# Reading an antibody interface, change by change

The target is an SH3b domain-containing protein from Alphaproteobacteria.

Target sequence: MRRLFATLLAVITLAPQTGHATADGPDAWRVTGVASDDVLNVRVGPGTAYFVIDALPHDARGVQMDICVPTVTRDQYFALGPADQAALNAYTPWCLVEWQGVQRGWVNRRFLTEDMD

Starting antibody, as its VH and VL domains, with residues counted straight along each chain: VH: EVQLQESGPSLVKPSQTLSLTCSVTGDSIENARWSWIRKFPGNKLEYMGYIFYDENIYYHPSLKSRISITRDTSKNQYYLQLNSVTTEDTATYYCARGFLSYWGQGTSVTVSS VL: DIVLTQSPATLSVTPGDSVSLSCRASQSVYSSLHWYQQKSHESPRLLIKYASDRHSGIPSRFSGSGSGTDFTLSINSVETEDFGMYFCQQNSRSPRTFGGGTKLEIK

Folding the sequences together gives this model.
Amino acid sequence: MRRLFATLLAVITLAPQTGHATADGPDAWRVTGVASDDVLNVRVGPGTAYFVIDALPHDARGVQMDICVPTVTRDQYFALGPADQAALNAYTPWCLVEWQGVQRGWVNRRFLTEDMD
Amino acid sequence: EVQLQESGPSLVKPSQTLSLTCSVTGDSIENARWSWIRKFPGNKLEYMGYIFYDENIYYHPSLKSRISITRDTSKNQYYLQLNSVTTEDTATYYCARGFLSYWGQGTSVTVSS
Amino acid sequence: DIVLTQSPATLSVTPGDSVSLSCRASQSVYSSLHWYQQKSHESPRLLIKYASDRHSGIPSRFSGSGSGTDFTLSINSVETEDFGMYFCQQNSRSPRTFGGGTKLEIK
């Protein structure tokens, strides 16, 4: 059973970044919570105020998440008081995604879940 | 399978609030986009807005000050409220699901004194 | 607002003819352009989404093409059940807008 997606792994290991460079979440994501007669809107920015440029099918798989916002570093998070931590956790994140090897744009994180084989 | 049915008054006086209900059978409203569209005399269509989740709502900018779209998942219904109506709000009102692939039959509303 | 201009306003044809209906956007809507049919005394139904993606259950004689500002709905060999109104609609920018429609009628 191969979990080797060597082309993707090679790119990941090449990018030296500060903070949390390791991927300890799922390797890929899939669209969820979108009816089969609808689509997941892809927008130019993180929010519904940003206009739509593309769509993902309701059953899209193999979605890659590049970054989600809002985000803070671990140090920033632990410097927040409990109420601010709760407020931060209550925001719905928006994520910049790639699909089929192409950067698509921003989607509401609520509609992404782990892509289990 | 999925069926939508609009209900509400067919006649509303100017300055009153138009309130319509869309009753949905055949599927739950929790996981879909629910829209209101209206068709004016002369075959002009206007996309009024939708609700997907409580925090994912769209309203036509010209209606934003007087429109409200809400839902009640326990009744499997969603609602249109349009305040301060005028004769220009006379139209057939449709509820619709998803990418407008399921439509109700439409309900005719006349705004007249 | 993005204005969608549909032409012709009326198209008179004999069953069996092939036709093309035009929708032109006042600015780019990318591929976020959709086509609906509404027959007399019926609710609209979705034909084509995202310019060219035929909706489930729509006959293959319907097809869509275009991107940006110029879009076409084609009906290959019109059938008697195809007569009615056809609308285009964009979801790229607020407000979401419909075209004025093309009436397809029997000659």

Nothing described here was made or tested in a laboratory: the structures and the effects on binding are all computed predictions.

## CDR-L2, facing D54 and A55

The first mutant carried Y50M in CDR-L2 of VL, exchanging a large aromatic side chain for a flexible, nonpolar one. The change was predicted to be helpful, with a clear gain, and it was carried forward. In the new model, VL M50 packed against D54 and A55 of the target. The starting antibody had no dependable modelled placement, so there were no old contacts to compare, and the gain can't be traced to a particular contact won or lost.

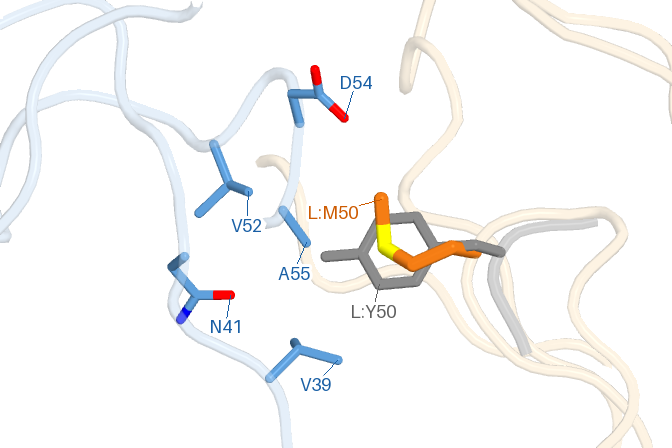
Close-up of VL Y50M with target residues V39, N41, V52, D54 and A55; the old side chain is gray, the new one orange and the target blue. Here and below, any dashes link polar atoms that lie close in one sampled model; only those that persist from model to model count as bonds in the text.

## CDR-H3, facing D37, D38 and V39

The next mutant put G98L into CDR-H3 of VH, adding a bulky nonpolar side chain where there had been none. Computed binding went down sharply, so the parent sequence stayed as it was. VH G98 had only grazed the target's D38, and the mutant was left without a reliable modelled placement. Perhaps the greasy bulk of leucine was poorly suited to a spot beside a charged aspartate.

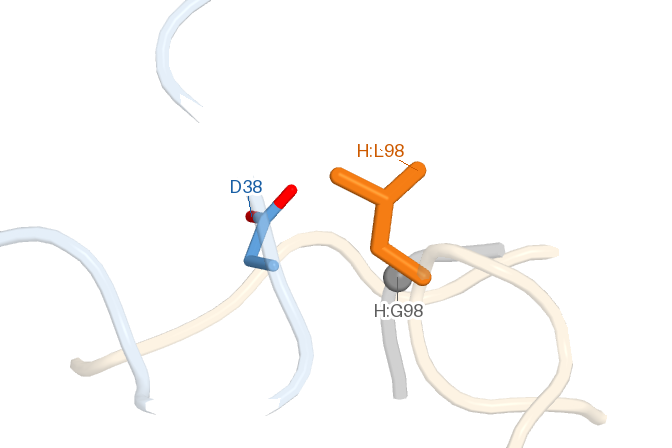
Close-up of VH G98L with target residue D38.

One position along in the same loop, F99L replaced an aromatic side chain with a smaller aliphatic one. The modelled interface improved clearly, and L99 joined the parent sequence. VH F99 had packed on the target's V39. VH L99 kept that contact, added packing on D38, and formed a hydrogen bond between its own backbone and that of D37. VL H55 also came to rest against D37. A likely reason is that the smaller side chain stayed nonpolar enough for V39 while letting the loop sit closer to the target.

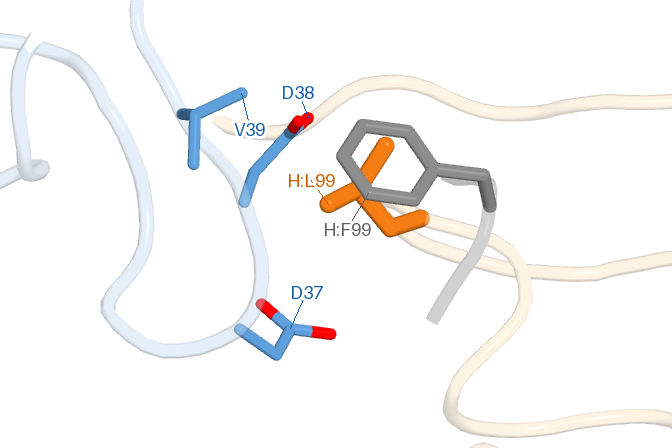
Close-up of VH F99L with target residues D37, D38 and V39.

## CDR-H2 and CDR-H3, facing F111 and D37

F52L, in CDR-H2 of VH, made the same kind of swap, phenylalanine to leucine. Here it was predicted to be neutral, and the parent sequence kept F52. Both side chains packed on F111 of the target. The contact seems to depend on a nonpolar side chain more than on an aromatic ring.

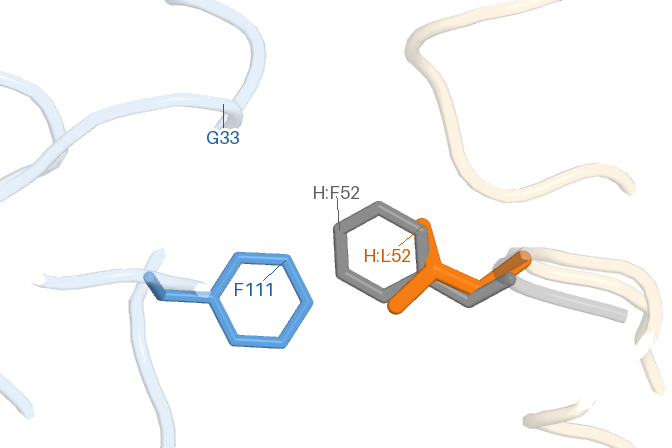
Close-up of VH F52L with target residues G33 and F111.

G98N returned to the glycine in CDR-H3, this time with a small polar side chain. Predicted binding barely moved, and G98 was retained. The glycine had brushed D37 and D38 of the target; asparagine packed on both and added a hydrogen bond to D37. In the same model, however, VH Y102 lost its packing on D37. The new contacts may simply have paid for the lost one.

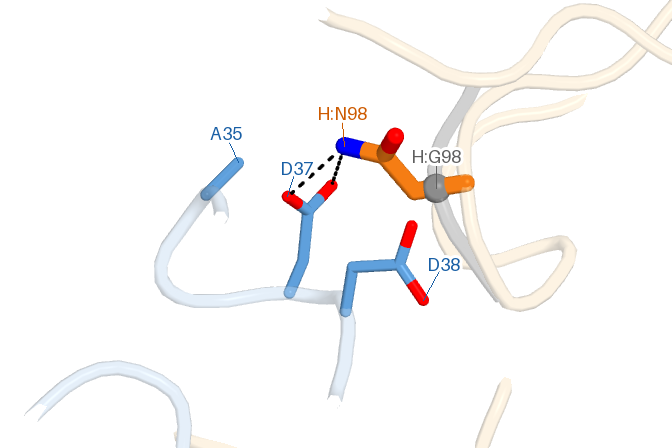
Close-up of VH G98N with target residues A35, D37 and D38.

A double mutant then combined Y102N in CDR-H3 of VH with R93Y in CDR-L3 of VL: an aromatic residue became polar in one chain, and a charged residue became aromatic in the other. Together they were predicted to impair binding severely, and neither was kept. In the parent sequence, VH Y102 packed on the target's D37 and VL R93 on its F51. The mutant had no dependable placement, so its contacts can't be read. Nor can the loss be divided between the two changes.

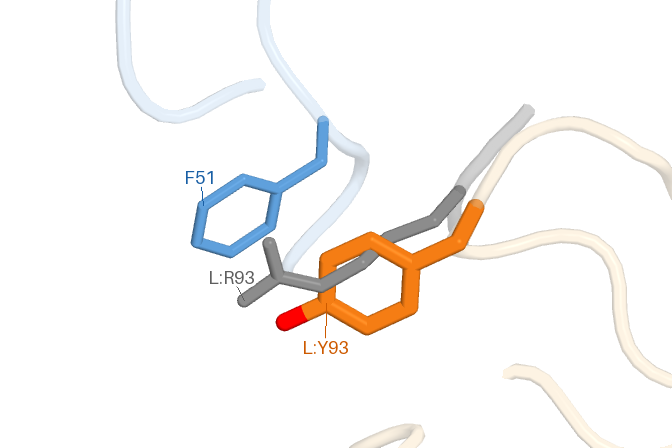
Close-up of VL R93Y, from the double mutant, with target residue F51.

R97F, also in CDR-H3 of VH, traded a positively charged side chain for an aromatic one. The change was predicted to be very harmful, and R97 stayed. The arginine had formed a salt bridge with D37 of the target, whereas the phenylalanine could only pack against that residue. VH S101 gained a hydrogen bond to the backbone of D37, but VH Y102 no longer packed there. The lost charge pairing is the probable cause, since a neutral ring can't replace it.

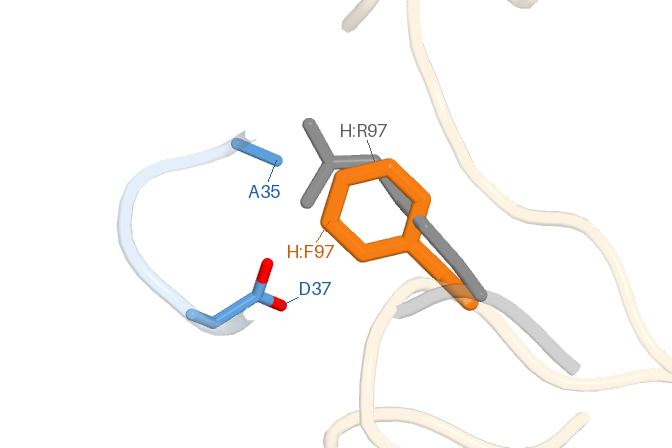
Close-up of VH R97F with target residues A35 and D37.

## CDR-H1, facing D38

In CDR-H1 of VH, R33K swapped one positively charged side chain for another. Even so, the modelled interface deteriorated clearly, and R33 was retained. Arginine and lysine both formed a salt bridge with D38 of the target, so charge alone doesn't explain the result. What disappeared was the backbone hydrogen bond between VH L99 and D37, a loss in the neighboring loop that may account for the drop.

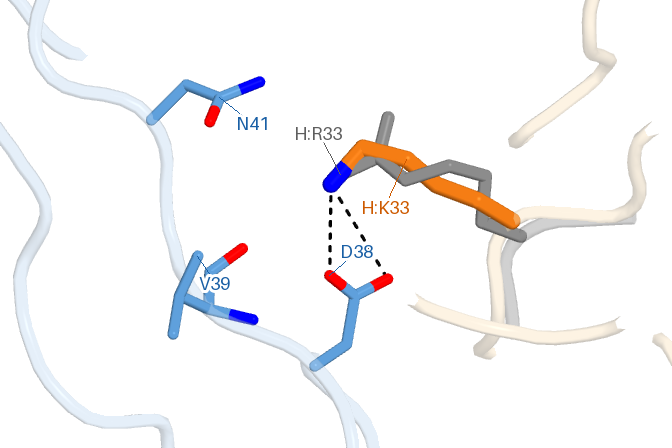
Close-up of VH R33K with target residues D38, V39 and N41.

## CDR-L1, CDR-L3 and CDR-H2, facing F51 to D54 and R110

Y30S, in CDR-L1 of VL, cut a large aromatic side chain down to a small polar one. Computed binding fell steeply, and Y30 remained in the parent sequence. The tyrosine had packed on F51 and I53 of the target, while the serine only skimmed I53. Serine is probably too small and too polar to cover these two nonpolar residues.

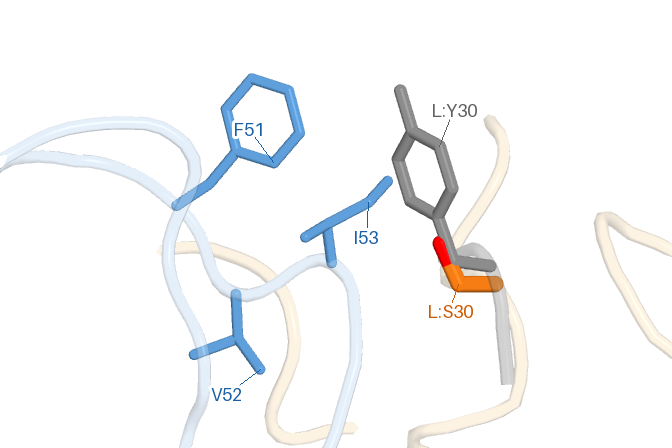
Close-up of VL Y30S with target residues F51, V52 and I53.

Another double mutant joined Y53E in CDR-H2 of VH to S92I in CDR-L3 of VL. The pair was predicted to be strongly harmful, and the parent sequence didn't change. VH Y53 had packed on R110 and F111 of the target; VH E53 instead formed a salt bridge with R110. VL S92 had bonded to the backbone of V52 through both its own backbone and its side chain. VL I92 gave up those hydrogen bonds and packed on I53 and D54.

Other contacts shifted too. VH L99 gained packing on D37, but VH Y102 and VL H55 lost theirs, and VL Y30 came away from F51. The new salt bridge evidently didn't make up for the rest, though this mutant can't show which change did the damage.

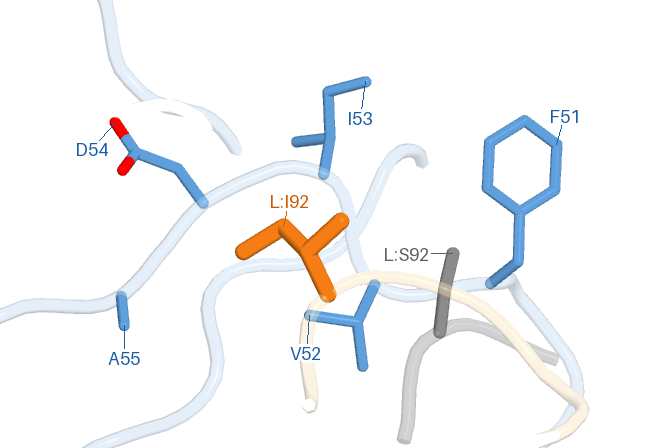
Close-up of VL S92I, from the double mutant, with target residues F51, V52, I53, D54 and A55.

## CDR-H1, CDR-H2 and CDR-H3, facing D37, D38 and F111

R33Y tested an uncharged aromatic side chain in CDR-H1 of VH. It was predicted to impair binding severely, and R33 was kept. The salt bridge between VH R33 and the target's D38 was gone, and the mutant had no trustworthy placement from which to read new contacts. Tyrosine carries no positive charge to offer D38, which probably contributed.

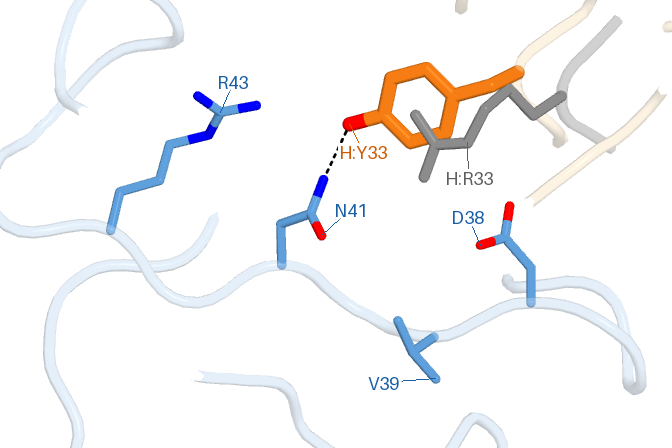
Close-up of VH R33Y with target residues D38, V39, N41 and R43.

Y53N changed CDR-H2 of VH alone, replacing an aromatic side chain with a short polar one. Computed binding went down clearly, and the tyrosine was retained. VH Y53 had packed on R110 and F111 of the target, while VH N53 merely touched them. The smaller side chain likely offered too little surface to hold this patch.

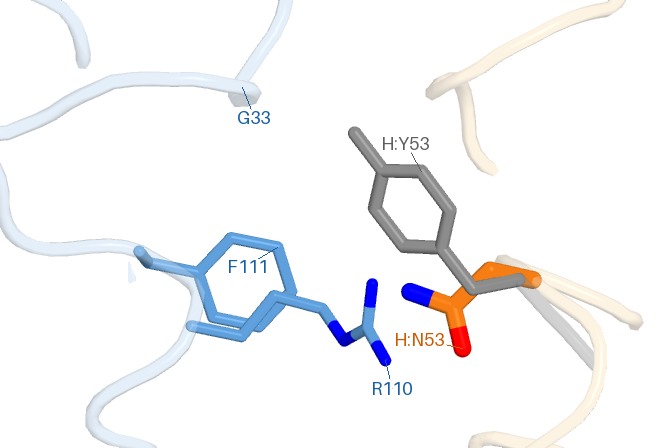
Close-up of VH Y53N with target residues G33, R110 and F111.

R97G removed the side chain altogether at the CDR-H3 arginine of VH. It was predicted to be harmful, plainly though less so than R97F, and R97 stayed in place. Glycine made no lasting contact with the target, so the salt bridge with D37 was lost. Nearby, VH Y102 gained a hydrogen bond to D37, and the bond from VH S101 moved to that residue's backbone. VH L99 lost its packing on V39. Again, the missing positive charge is the likeliest reason, and the neighbors' adjustments appear not to have replaced it.

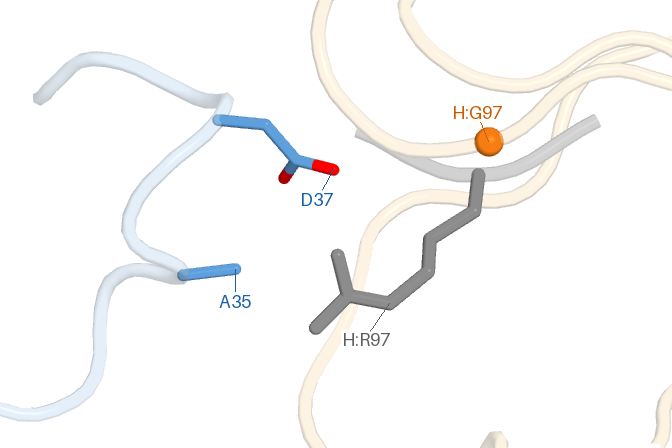
Close-up of VH R97G with target residues A35 and D37.

## CDR-L1, CDR-L3 and CDR-H1, facing F51 to I53 and D38

The next mutant paired two changes in VL: S31R in CDR-L1, which introduced a positive charge, and R93K in CDR-L3, which kept one. Together they were predicted to improve binding clearly, and both entered the parent sequence. VL S31 had made no steady contact with the target, and VL R31 just reached I53. At position 93, lysine packed on F51 as arginine had. These modest differences don't fully explain the gain, and the two changes weren't tried separately.

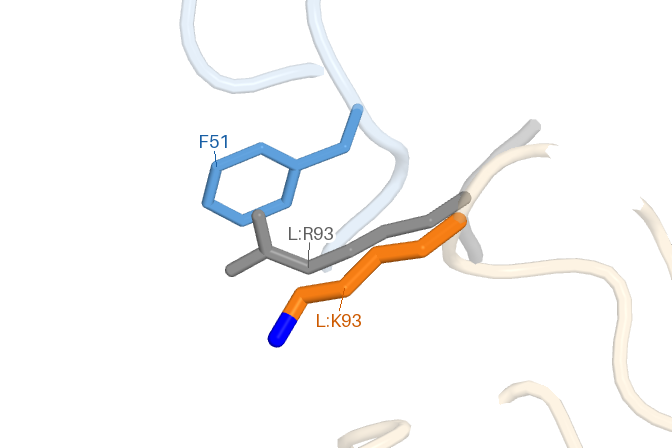
Close-up of VL R93K, from the double mutant, with target residue F51.

R33T gave CDR-H1 of VH a small, uncharged polar side chain. The modelled interface deteriorated badly, and R33 was retained once more. VH T33 made hydrogen bonds to the target's D38 through both its backbone and its side chain, but the salt bridge was gone. VH Y53 also lost a hydrogen bond to the backbone of G33, and VH L99 lost its packing on D38. Hydrogen bonds alone seem a poor substitute for a positive charge facing this aspartate.

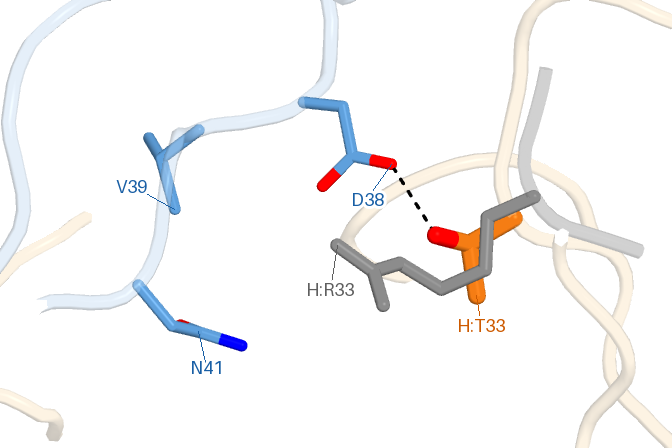
Close-up of VH R33T with target residues D38, V39 and N41.

S32V, in CDR-L1 of VL, replaced a small polar side chain with a branched nonpolar one. It was predicted to be helpful, by a clear margin, and V32 was carried forward. VL S32 had scarcely met V52 of the target, whereas VL V32 packed on both V52 and I53. The natural inference is that a nonpolar side chain suits these nonpolar neighbors better than a hydroxyl does.

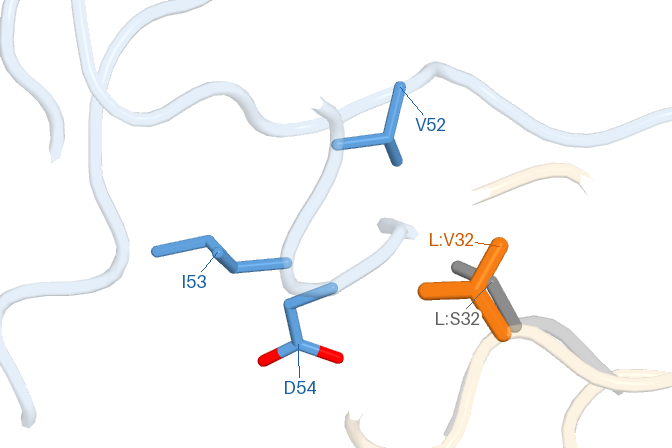
Close-up of VL S32V with target residues V52, I53 and D54.

S92Y placed a large aromatic side chain in CDR-L3 of VL. Computed binding dropped sharply, and S92 stayed. The serine had held the backbone of V52 with hydrogen bonds from its backbone and its side chain. With tyrosine, no reliable placement remained to show what replaced them. The added bulk may not fit where the small serine sat.

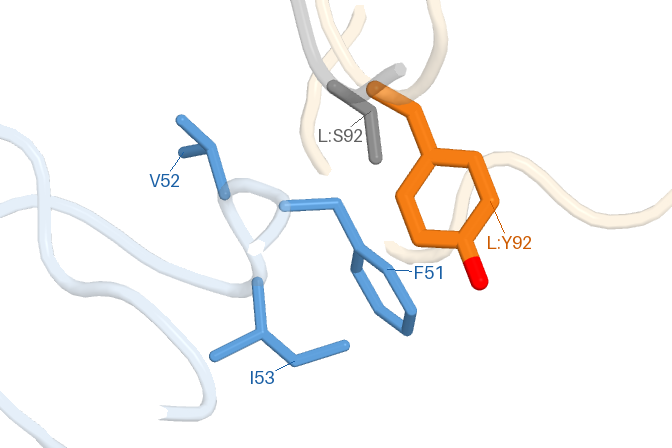
Close-up of VL S92Y with target residues F51, V52 and I53.

## The complete interface

The best design overall was therefore the S32V mutant, which carried F99L in VH and Y50M, S31R, S32V and R93K in VL. Its predicted binding was far better than that of the starting antibody, and its modelled placement was dependable.

Final antibody, VH and VL: VH: EVQLQESGPSLVKPSQTLSLTCSVTGDSIENARWSWIRKFPGNKLEYMGYIFYDENIYYHPSLKSRISITRDTSKNQYYLQLNSVTTEDTATYYCARGLLSYWGQGTSVTVSS VL: DIVLTQSPATLSVTPGDSVSLSCRASQSVYRVLHWYQQKSHESPRLLIKMASDRHSGIPSRFSGSGSGTDFTLSINSVETEDFGMYFCQQNSKSPRTFGGGTKLEIK

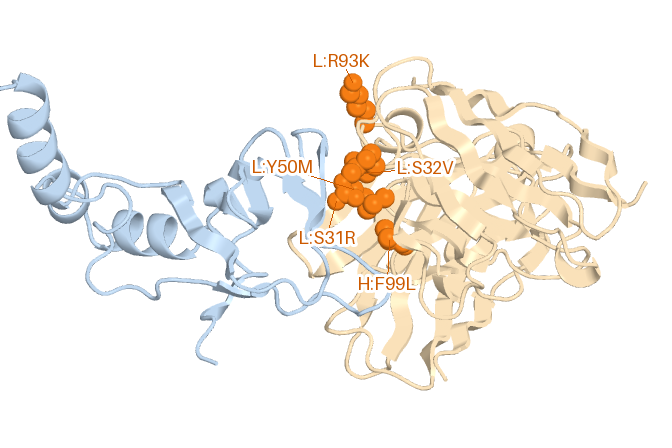
The whole final complex, with the target in pale blue, the antibody in pale orange and the side chains that differ from the start as orange spheres.

## What this target wants from a binder

The predictions favor positive charge opposite the target's acidic pair, D37 and D38. VH R97 paired with D37, and neither phenylalanine nor glycine replaced it. VH R33 paired with D38. Lysine preserved that pairing yet was still predicted to be worse, while tyrosine and threonine fared worse again, so arginine is the favored choice there.

Between these charges, the CDR-H3 loop is best kept compact. VH L99 combined nonpolar packing on V39 with a backbone hydrogen bond to D37. At VH 98, glycine and asparagine were predicted to be equivalent, but leucine was very harmful.

Around F111, the predictions favor nonpolar or aromatic surface. Phenylalanine and leucine served equally at VH 52. Tyrosine was clearly preferred to asparagine at VH 53; glutamate was tried there only alongside another change, so its own effect is unknown.

On the VL side, F51, V52 and I53 call for nonpolar cover: an aromatic residue at VL 30 and valine at VL 32. VL 92 is different. Its small serine bonded to the backbone of V52, and tyrosine there was predicted to be very harmful. Isoleucine also appeared in a poor mutant, but not alone. Methionine at VL 50 was favored over tyrosine beside D54 and A55.

Some lessons remain tentative. In the final model, VL R31 formed a salt bridge with D54 and VL K93 packed on F51, but their benefit was seen only jointly. Likewise, the failure of VH Y102N with VL R93Y can't be assigned to either position. VL R96 sat near the target's R43, a pairing of like charges that would be expected to be unfavorable, though no change was tried there.